Engineer: The target is a DksA/TraR C4-type zinc finger from Syntrophomonas zehnderi: MDERQQILARKMQLEQLIQNKQEIIMIPLSEWTDELSSYDQHSADNATDLYEREKNIGILELLELELEKVNDALNRYDLGQRAICSICGQPIEPQRLKRLVSTTVCSQCAHYYD

The starting design is a 71-residue minibinder: WSEELLSLLLQILKKMMEDGADPDEIRKAIDIFFVIIYYMRRRAKRNGEKTEEIDESASELIDFLIEVDDN

Predicted complex (target, then binder):
Amino acid sequence: MDERQQILARKMQLEQLIQNKQEIIMIPLSEWTDELSSYDQHSADNATDLYEREKNIGILELLELELEKVNDALNRYDLGQRAICSICGQPIEPQRLKRLVSTTVCSQCAHYYD
Amino acid sequence: WSEELLSLLLQILKKMMEDGADPDEIRKAIDIFFVIIYYMRRRAKRNGEKTEEIDESASELIDFLIEVDDN
């Protein structure tokens, strides 16, 4: 599988993971809105559901951040800039590109820049 | 400090995969580690600290998530 296909495959996998998390979060939220208008929240089971909801929202945020990075990497690949650090312009280490499909920065910039 | 914690989390997952741990236990560990990374990232942003290495650990954790879901 060539490098573009690897980046694209990760994008598609992330889109599916994000969609799954959005459906889990949004379906219960929609149902809770209707239930709150009907009657009060129940027992400790509701507290457990709210905890799981907060957990899934946090995971979703990290997945969305990764998708944004993957889209940037794919765009940079199509511009012929995949292997060029977006901060300093130096080459990104080849083993870093293999380990971090979504990276657009070299190890020096990842460590020292914001 | 936080880099050491992030490296340890990923090493734990790698060892669980190598030892043939139950995929459901690996998924639970991945979820817990996502939450840890999420709060580390929030703390770093609140303190004006850089998040790129935290985000890279999240990227690597996502690799484990994709791998365990494919099995």
């Amino acid at each position: 599988m060539d490098e573009r296909q690897q980046i694209l495959a990760r994008k598609m996998q992330l889109e599916q993971l994000i969609q799954n998390k959005q459906e889990i979060i949004m379906i219960p939220l929609s149902e809770w809105t209707d239930e709150l208008s009907s009657y009060d929240q129940h027992s400790a089971d509701n507290a457990t559901d709210l905890y799981e909801r907060e957990k899934n929202i946090g995971i979703l945020e990290l997945l969305e951040l990764e998708l944004e990075k993957v889209n940037d990497a794919l765009n940079r690949y199509d511009l012929g800039q995949r292997a060029i650090c977006s901060i300093c312009g130096q080459p990104i280490e080849p083993q870093r590109l293999k380990r971090l499909v979504s990276t657009t920065v070299c190890s020096q910039c990842a460590h020292y820049y914001d | 400090w936080s880099e050491e914690l992030l490296s340890l989390l990923l090493q734990i997952l790698k060892k669980m995969m190598e030892d043939g741990a139950d995929p459901d236990e690996i998924r639970k560990a991945i979820d817990i580690f996502f939450v840890i990374i999420y709060y580390m990232r929030r703390r770093a942003k609140r303190n004006g600290e850089k998040t790129e290495e935290i985000d890279e650990s999240a990227s690597e954790l996502i690799d484990f998530l994709i791998e365990v879901d494919d099995n």

How does it sit?

Analyst: Every structure and binding effect here is computed, not measured. On the binder's second helix, Phe34, Ile37 and Tyr38 cover target Leu62, while Asp31 pairs with target Lys55. On its third, Glu52, Glu56, Glu60 and Asp63 form salt bridges to target Lys69, Arg96, Arg99 and Arg10, respectively.

Engineer: What happens with Trp1Ser, Ile54Val and Asp63Thr?

Analyst: This variant outperforms the start in silico and becomes the baseline. Only position 63, on the third helix, touches the target. Threonine trades the salt bridge with target Arg10 for a hydrogen bond and packs against target Arg99 and Leu100. The pose also shifts, bringing binder Glu56 to target Lys69 and Thr103, so no single swap can claim the gain.

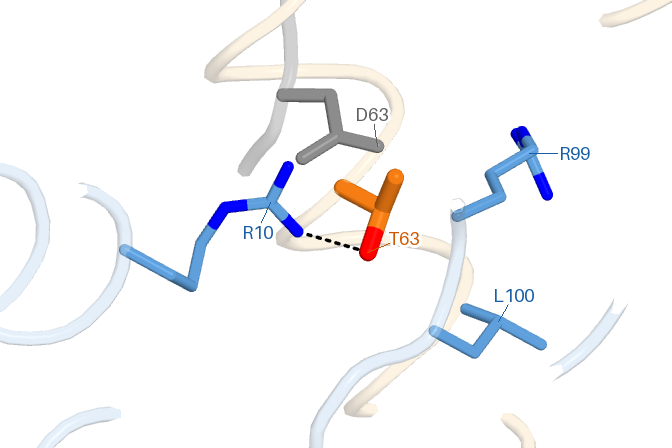
Asp63Thr, with the old side chain gray, the new one orange, and target Arg10, Arg99 and Leu100 blue. Throughout, dashed lines are the polar contacts of just the one model drawn; the discussion ignores those that don't recur across predictions.

Engineer: And Asp31Phe, Phe34Arg and Glu60Gln?

Analyst: They underperform badly in silico, so the baseline stays. Phe31 lies against target Lys55 but cannot pair with its charge. Arg34 leaves target Ile59 for Gly58 and Leu62, bringing a charge to a nonpolar patch. Gln60 keeps its packing but loses the salt bridge to target Arg96. Any of these could hurt.

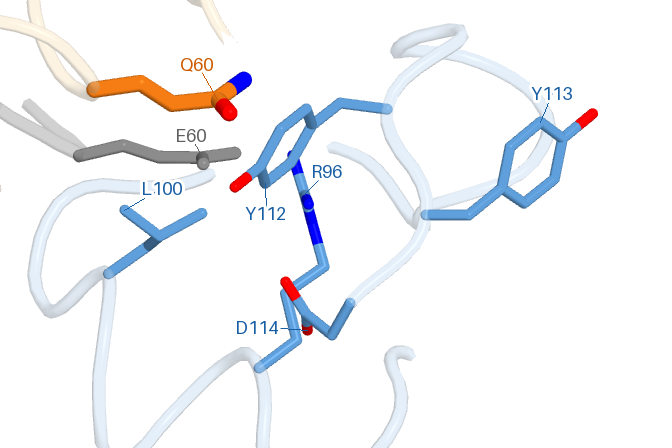
Glu60Gln beside target Arg96, Leu100 and Tyr112.

Engineer: What about Glu53Leu alone?

Analyst: It outperforms the baseline in silico and is carried forward. Glu53, on the third helix, only grazes target Tyr112, whereas leucine packs against target Ile87. A nonpolar neighbor for that isoleucine probably serves better than an unpaired charge.

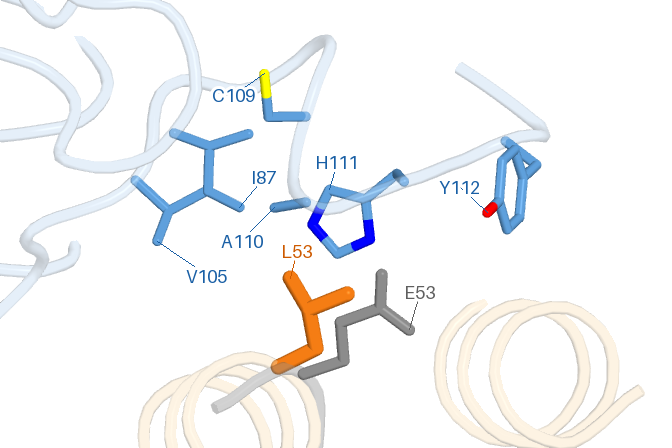
Glu53Leu with target Ile87, Val105 and Tyr112.

Engineer: How do Leu8Glu, Ile32Asp, Phe33Leu and Glu49Arg fare?

Analyst: Together they outperform the baseline in silico, and all are kept. None has a lasting target contact before or after. Elsewhere, binder Glu4 and Ser7 on the first helix settle against target His111, while binder Glu60 loses its hydrogen bond there. The effect seems indirect, and the contacts don't reveal which swap causes it.

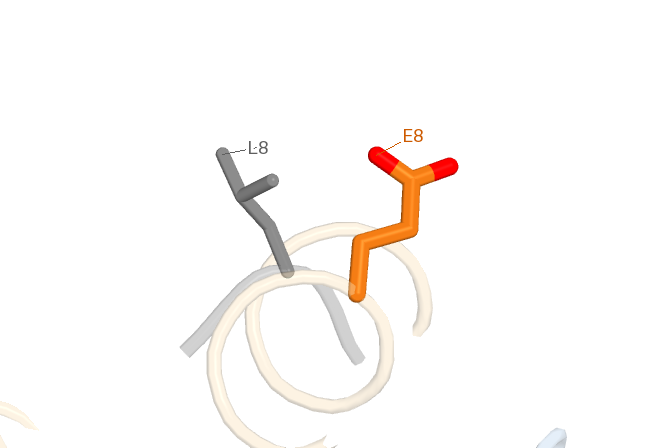
Leu8Glu, with no target residue near enough to draw.

Engineer: Take Glu52Pro, Glu56Asp and Asp70Ser.

Analyst: That variant underperforms in silico and is dropped. Proline gives up Glu52's hydrogen bonds to target Ser86 and Thr104, and may strain the third helix. The shorter Asp56 holds target Arg96 and Thr103 but loses Lys69 and the Thr104 backbone. Ser70 forfeits only a faint touch on target Gln13. The thinner polar network is a plausible cause.

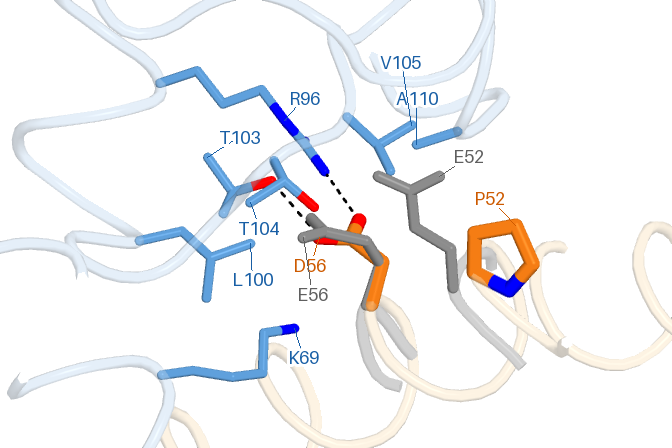
Glu52Pro and Glu56Asp with target Lys69, Arg96, Thr103, Thr104 and Val105.

Engineer: What do Ala29Glu, Lys50Asp and Asp70Thr do?

Analyst: They match the baseline in silico and aren't adopted. Binder positions 29 and 50 stay clear of the target, and Thr70 brushes target Gln13 much as aspartate does. These charge changes apparently fall too far out to matter.

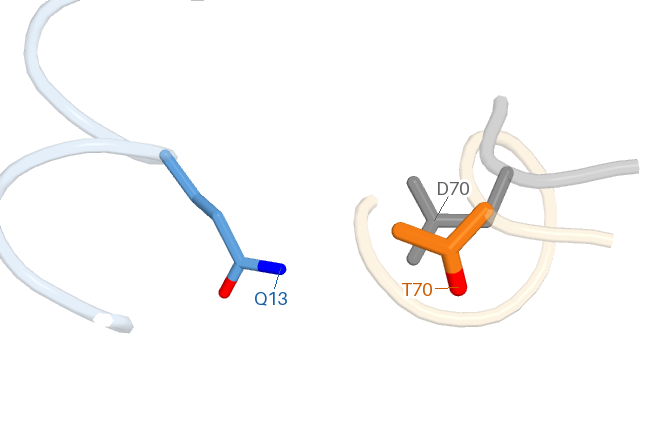
Asp70Thr near target Gln13.

Engineer: And Lys14Arg, Met17Leu, Glu56Asp and Asp69Ile?

Analyst: The result is level in silico, so the baseline holds. Binder Arg14 gains a hydrogen bond to target Tyr112 but approaches the like charge of target Arg99. Binder positions 17 and 69 contribute little either way. Asp56 again loses target Lys69 and Thr104, this time without a net cost. Unless another swap compensates, that points toward Pro52 in the earlier decline.

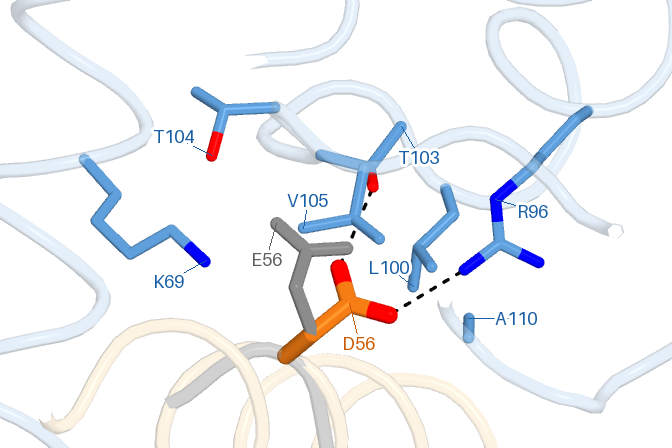
Glu56Asp with target Lys69, Arg96, Thr103 and Thr104.

Engineer: What comes of Ile37Leu, Glu52Ile, Leu53Ala and Asn71Gln?

Analyst: The set underperforms in silico and is discarded. Leu37 loosens the packing on target Leu62, Ile52 cannot hydrogen-bond to target Ser86 or Thr104, and Ala53 is too short to reach target Ile87. Position 71 makes no contact. The first helix also slips from target His111, so the cost may be shared.

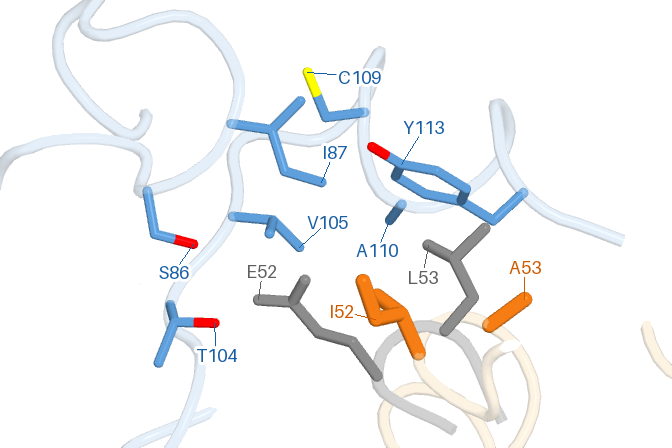
Glu52Ile and Leu53Ala with target Ser86, Ile87, Thr104 and Val105.

Engineer: How about Ser7Thr, Lys14Val and Ile37Phe?

Analyst: In silico they underperform, leaving the baseline in place. Ser7 hydrogen-bonds to the backbone of target Ala110 and His111, and threonine loses those bonds, perhaps because its branch sits awkwardly. Val14 loses only glancing contacts. Phe37, though larger than isoleucine, hardly meets target Leu62, suggesting that shape counts for more than bulk there.

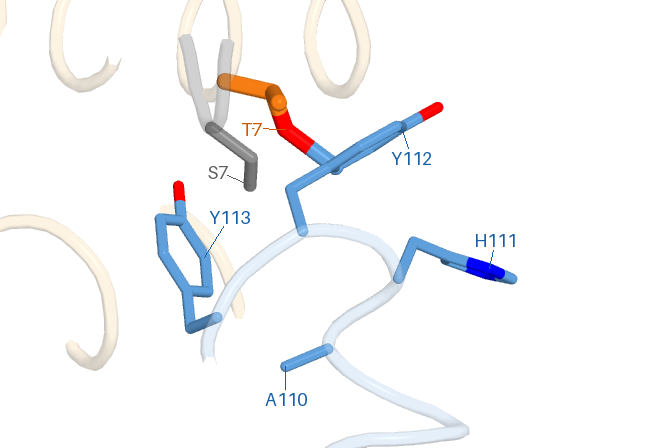
Ser7Thr beside target Ala110, His111, Tyr112 and Tyr113.

Engineer: Consider Ser7Arg, Glu60Asp and Phe64Asp.

Analyst: This variant ties with the baseline in silico and isn't kept. Arg7 retains the packing and backbone hydrogen bond at target His111, so a large side chain can fit. Asp60 keeps target Arg99 but loses Arg96, Leu100 and Tyr112. Asp64, replacing a phenylalanine that skims target Tyr112, also pairs with Arg99, possibly offsetting those losses.

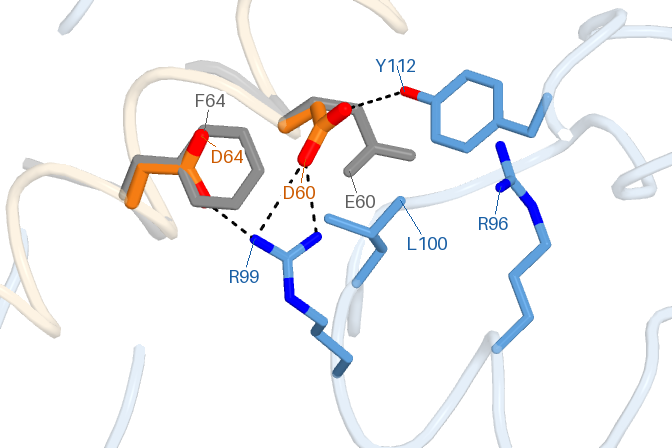
Glu60Asp and Phe64Asp with target Arg96, Arg99, Leu100 and Tyr112.

Engineer: What of Glu4Asp, Arg41Trp, Glu56Asp and Glu60Met?

Analyst: They underperform in silico and are set aside. Asp4 no longer reaches target His111. Trp41, on the second helix, extends arginine's contact with target Leu65 to Glu61 and Leu62. Asp56 again loses target Lys69, though it adds Tyr112. Met60 preserves the packing but forfeits the salt bridges to target Arg96 and Arg99. The added packing seemingly cannot make up for the losses.

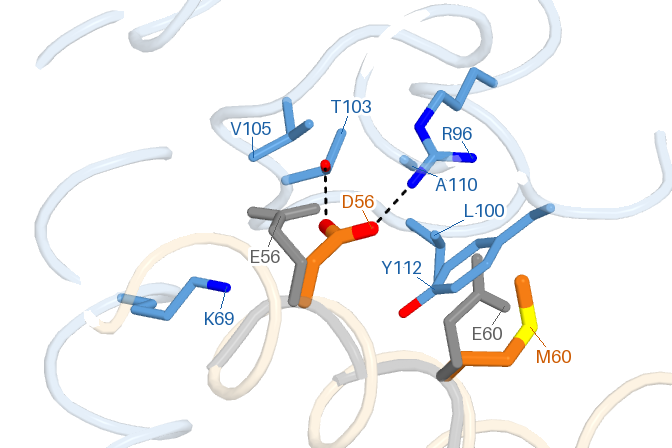
Glu56Asp and Glu60Met with target Lys69, Arg96, Leu100 and Tyr112.

Engineer: And Phe34Met, Glu60Pro and Leu65Trp?

Analyst: These underperform by a wide margin in silico and are rejected. Met34 spreads from target Ile59 onto Leu62 and Leu63, and Trp65 reaches beyond target Leu17 to Lys21, Ile59 and Leu63. But Pro60 loses its salt bridges and probably distorts the third helix. The pose shifts and the first helix releases target His111, so broader local packing may come at the expense of overall fit.

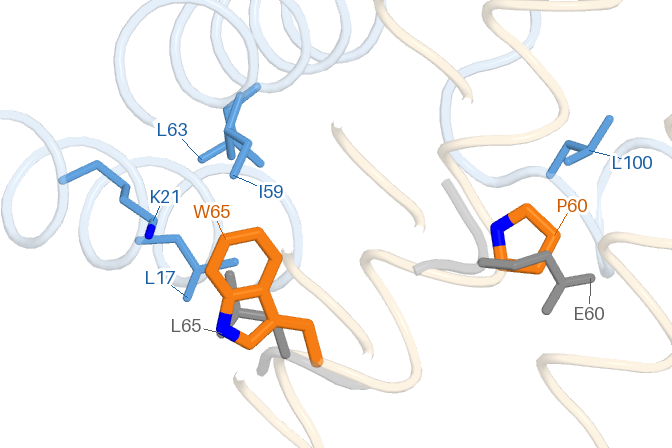
Leu65Trp and Glu60Pro with target Leu17, Lys21, Ile59, Leu63 and Leu100, the old binder overlaid on the new pose.

Engineer: What does Glu67Asn do by itself?

Analyst: It performs about equally in silico, and the baseline stands. Neither side chain holds on to the target, so this third-helix charge looks dispensable.

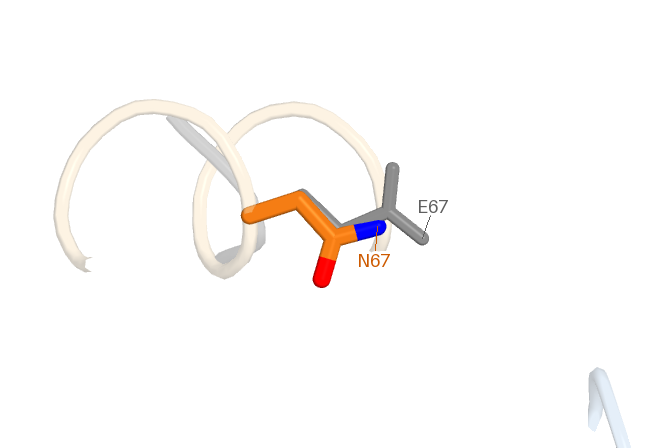
Glu67Asn, with no target residue within drawing range.

Engineer: And Asp70Thr on its own?

Analyst: It makes no appreciable difference in silico and isn't retained. Both residues merely brush target Gln13, consistent with a tolerant position at the helix's end.

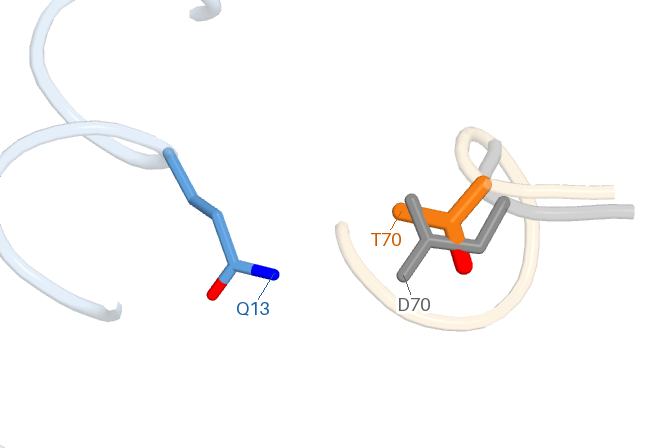
Asp70Thr alongside target Gln13.

Engineer: How do Ser7Glu, Arg41His, Leu53Asp and Asp55Asn compare?

Analyst: They underperform heavily in silico, so the baseline remains. Glu7 still rests on target His111, but its carboxylate cannot donate hydrogen bonds to backbone carbonyls as serine and arginine can. Asp53 abandons target Ile87. His41 keeps target Leu65, and Asn55 stays marginal to target Lys69. The new acids are the likeliest culprits, though neither is isolated.

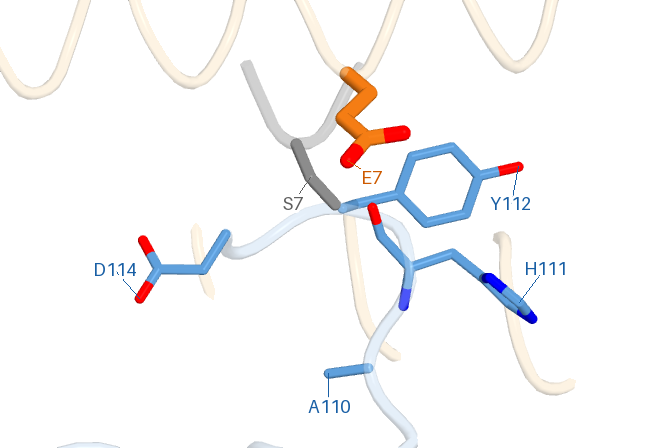
Ser7Glu with target Ala110, His111, Tyr112 and Asp114.

Engineer: What about Leu9Gln?

Analyst: It runs even with the baseline in silico and is left out. This first-helix position has no persistent target contact with either residue, which probably explains the indifference.

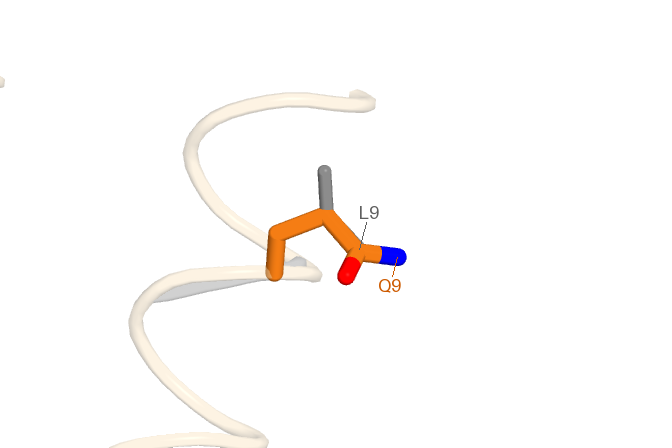
Leu9Gln, with no target residue close enough to show.

Engineer: And Glu4Ile, Phe34Trp and Asp55Ser?

Analyst: The variant underperforms sharply in silico and is not taken up. Ile4 loses target His111, and binder Ser7 and Gln11 lose their holds on target His111 and Tyr112. Ser55 remains peripheral to target Lys69. Trp34 adds target Leu62 and Leu63 to Ile59, yet extra contact at this position again accompanies a decline. Its bulk may disturb the fit, or Ile4 may unseat the first helix.

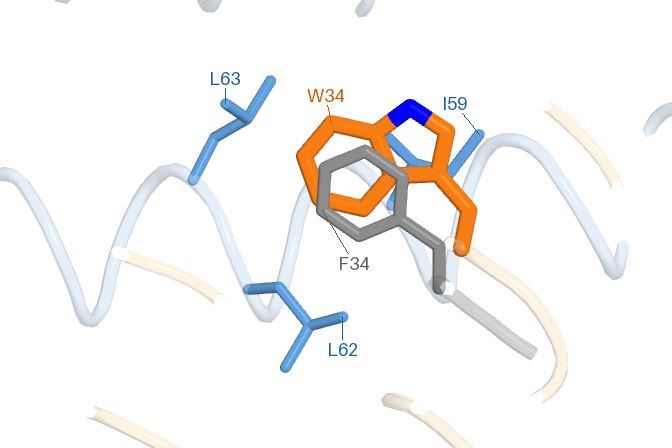
Phe34Trp against target Ile59, Leu62 and Leu63.

Engineer: Which design comes out best overall?

Analyst: The baseline carrying Trp1Ser, Leu8Glu, Ile32Asp, Phe33Leu, Glu49Arg, Glu53Leu, Ile54Val and Asp63Thr. It far outperforms the start in silico, with a confidently predicted interface: SSEELLSELLQILKKMMEDGADPDEIRKAIDDLFVIIYYMRRRAKRNGRKTELVDESASELITFLIEVDDN

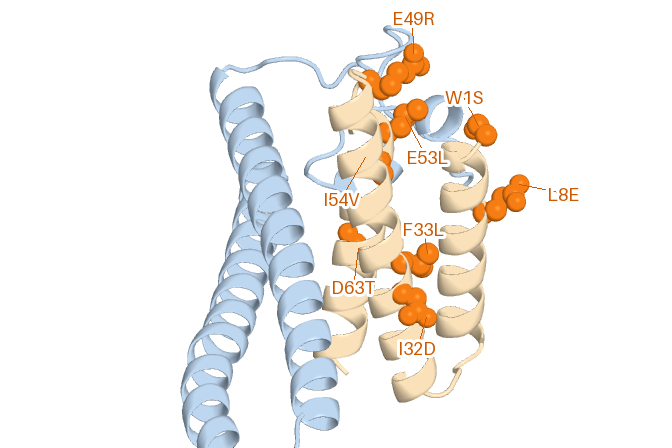
The whole final complex, with the target pale blue, the binder pale orange and side chains differing from the start as orange spheres.

Engineer: So what does this target want from a binder?

Analyst: The predictions favor nonpolar packing alongside well-placed polar groups. On the third helix, that means leucine at 53 against target Ile87, the only gain traced to a single swap. They also favor Glu52 hydrogen-bonding to target Ser86 and Thr104, acids at 56 and 60 facing the target's Lys69, Arg96 and Arg99, and Thr63 beside target Arg10. Aspartate at 56 or 60 is tolerated in some combinations.

On the second helix, they favor keeping Phe34 and Ile37 against target Ile59 and Leu62, with Asp31 opposite target Lys55. On the first, they favor Glu4 and a hydrogen-bond donor at 7, serine or arginine, at target His111. Binder positions 9, 67 and 70 appear forgiving.

Although the evidence comes from combined swaps, the predictions argue against prolines at 52 or 60, removing the charge at 60, a small or acidic residue at 53, threonine or glutamate at 7, and replacing Phe34 simply to touch more of the target.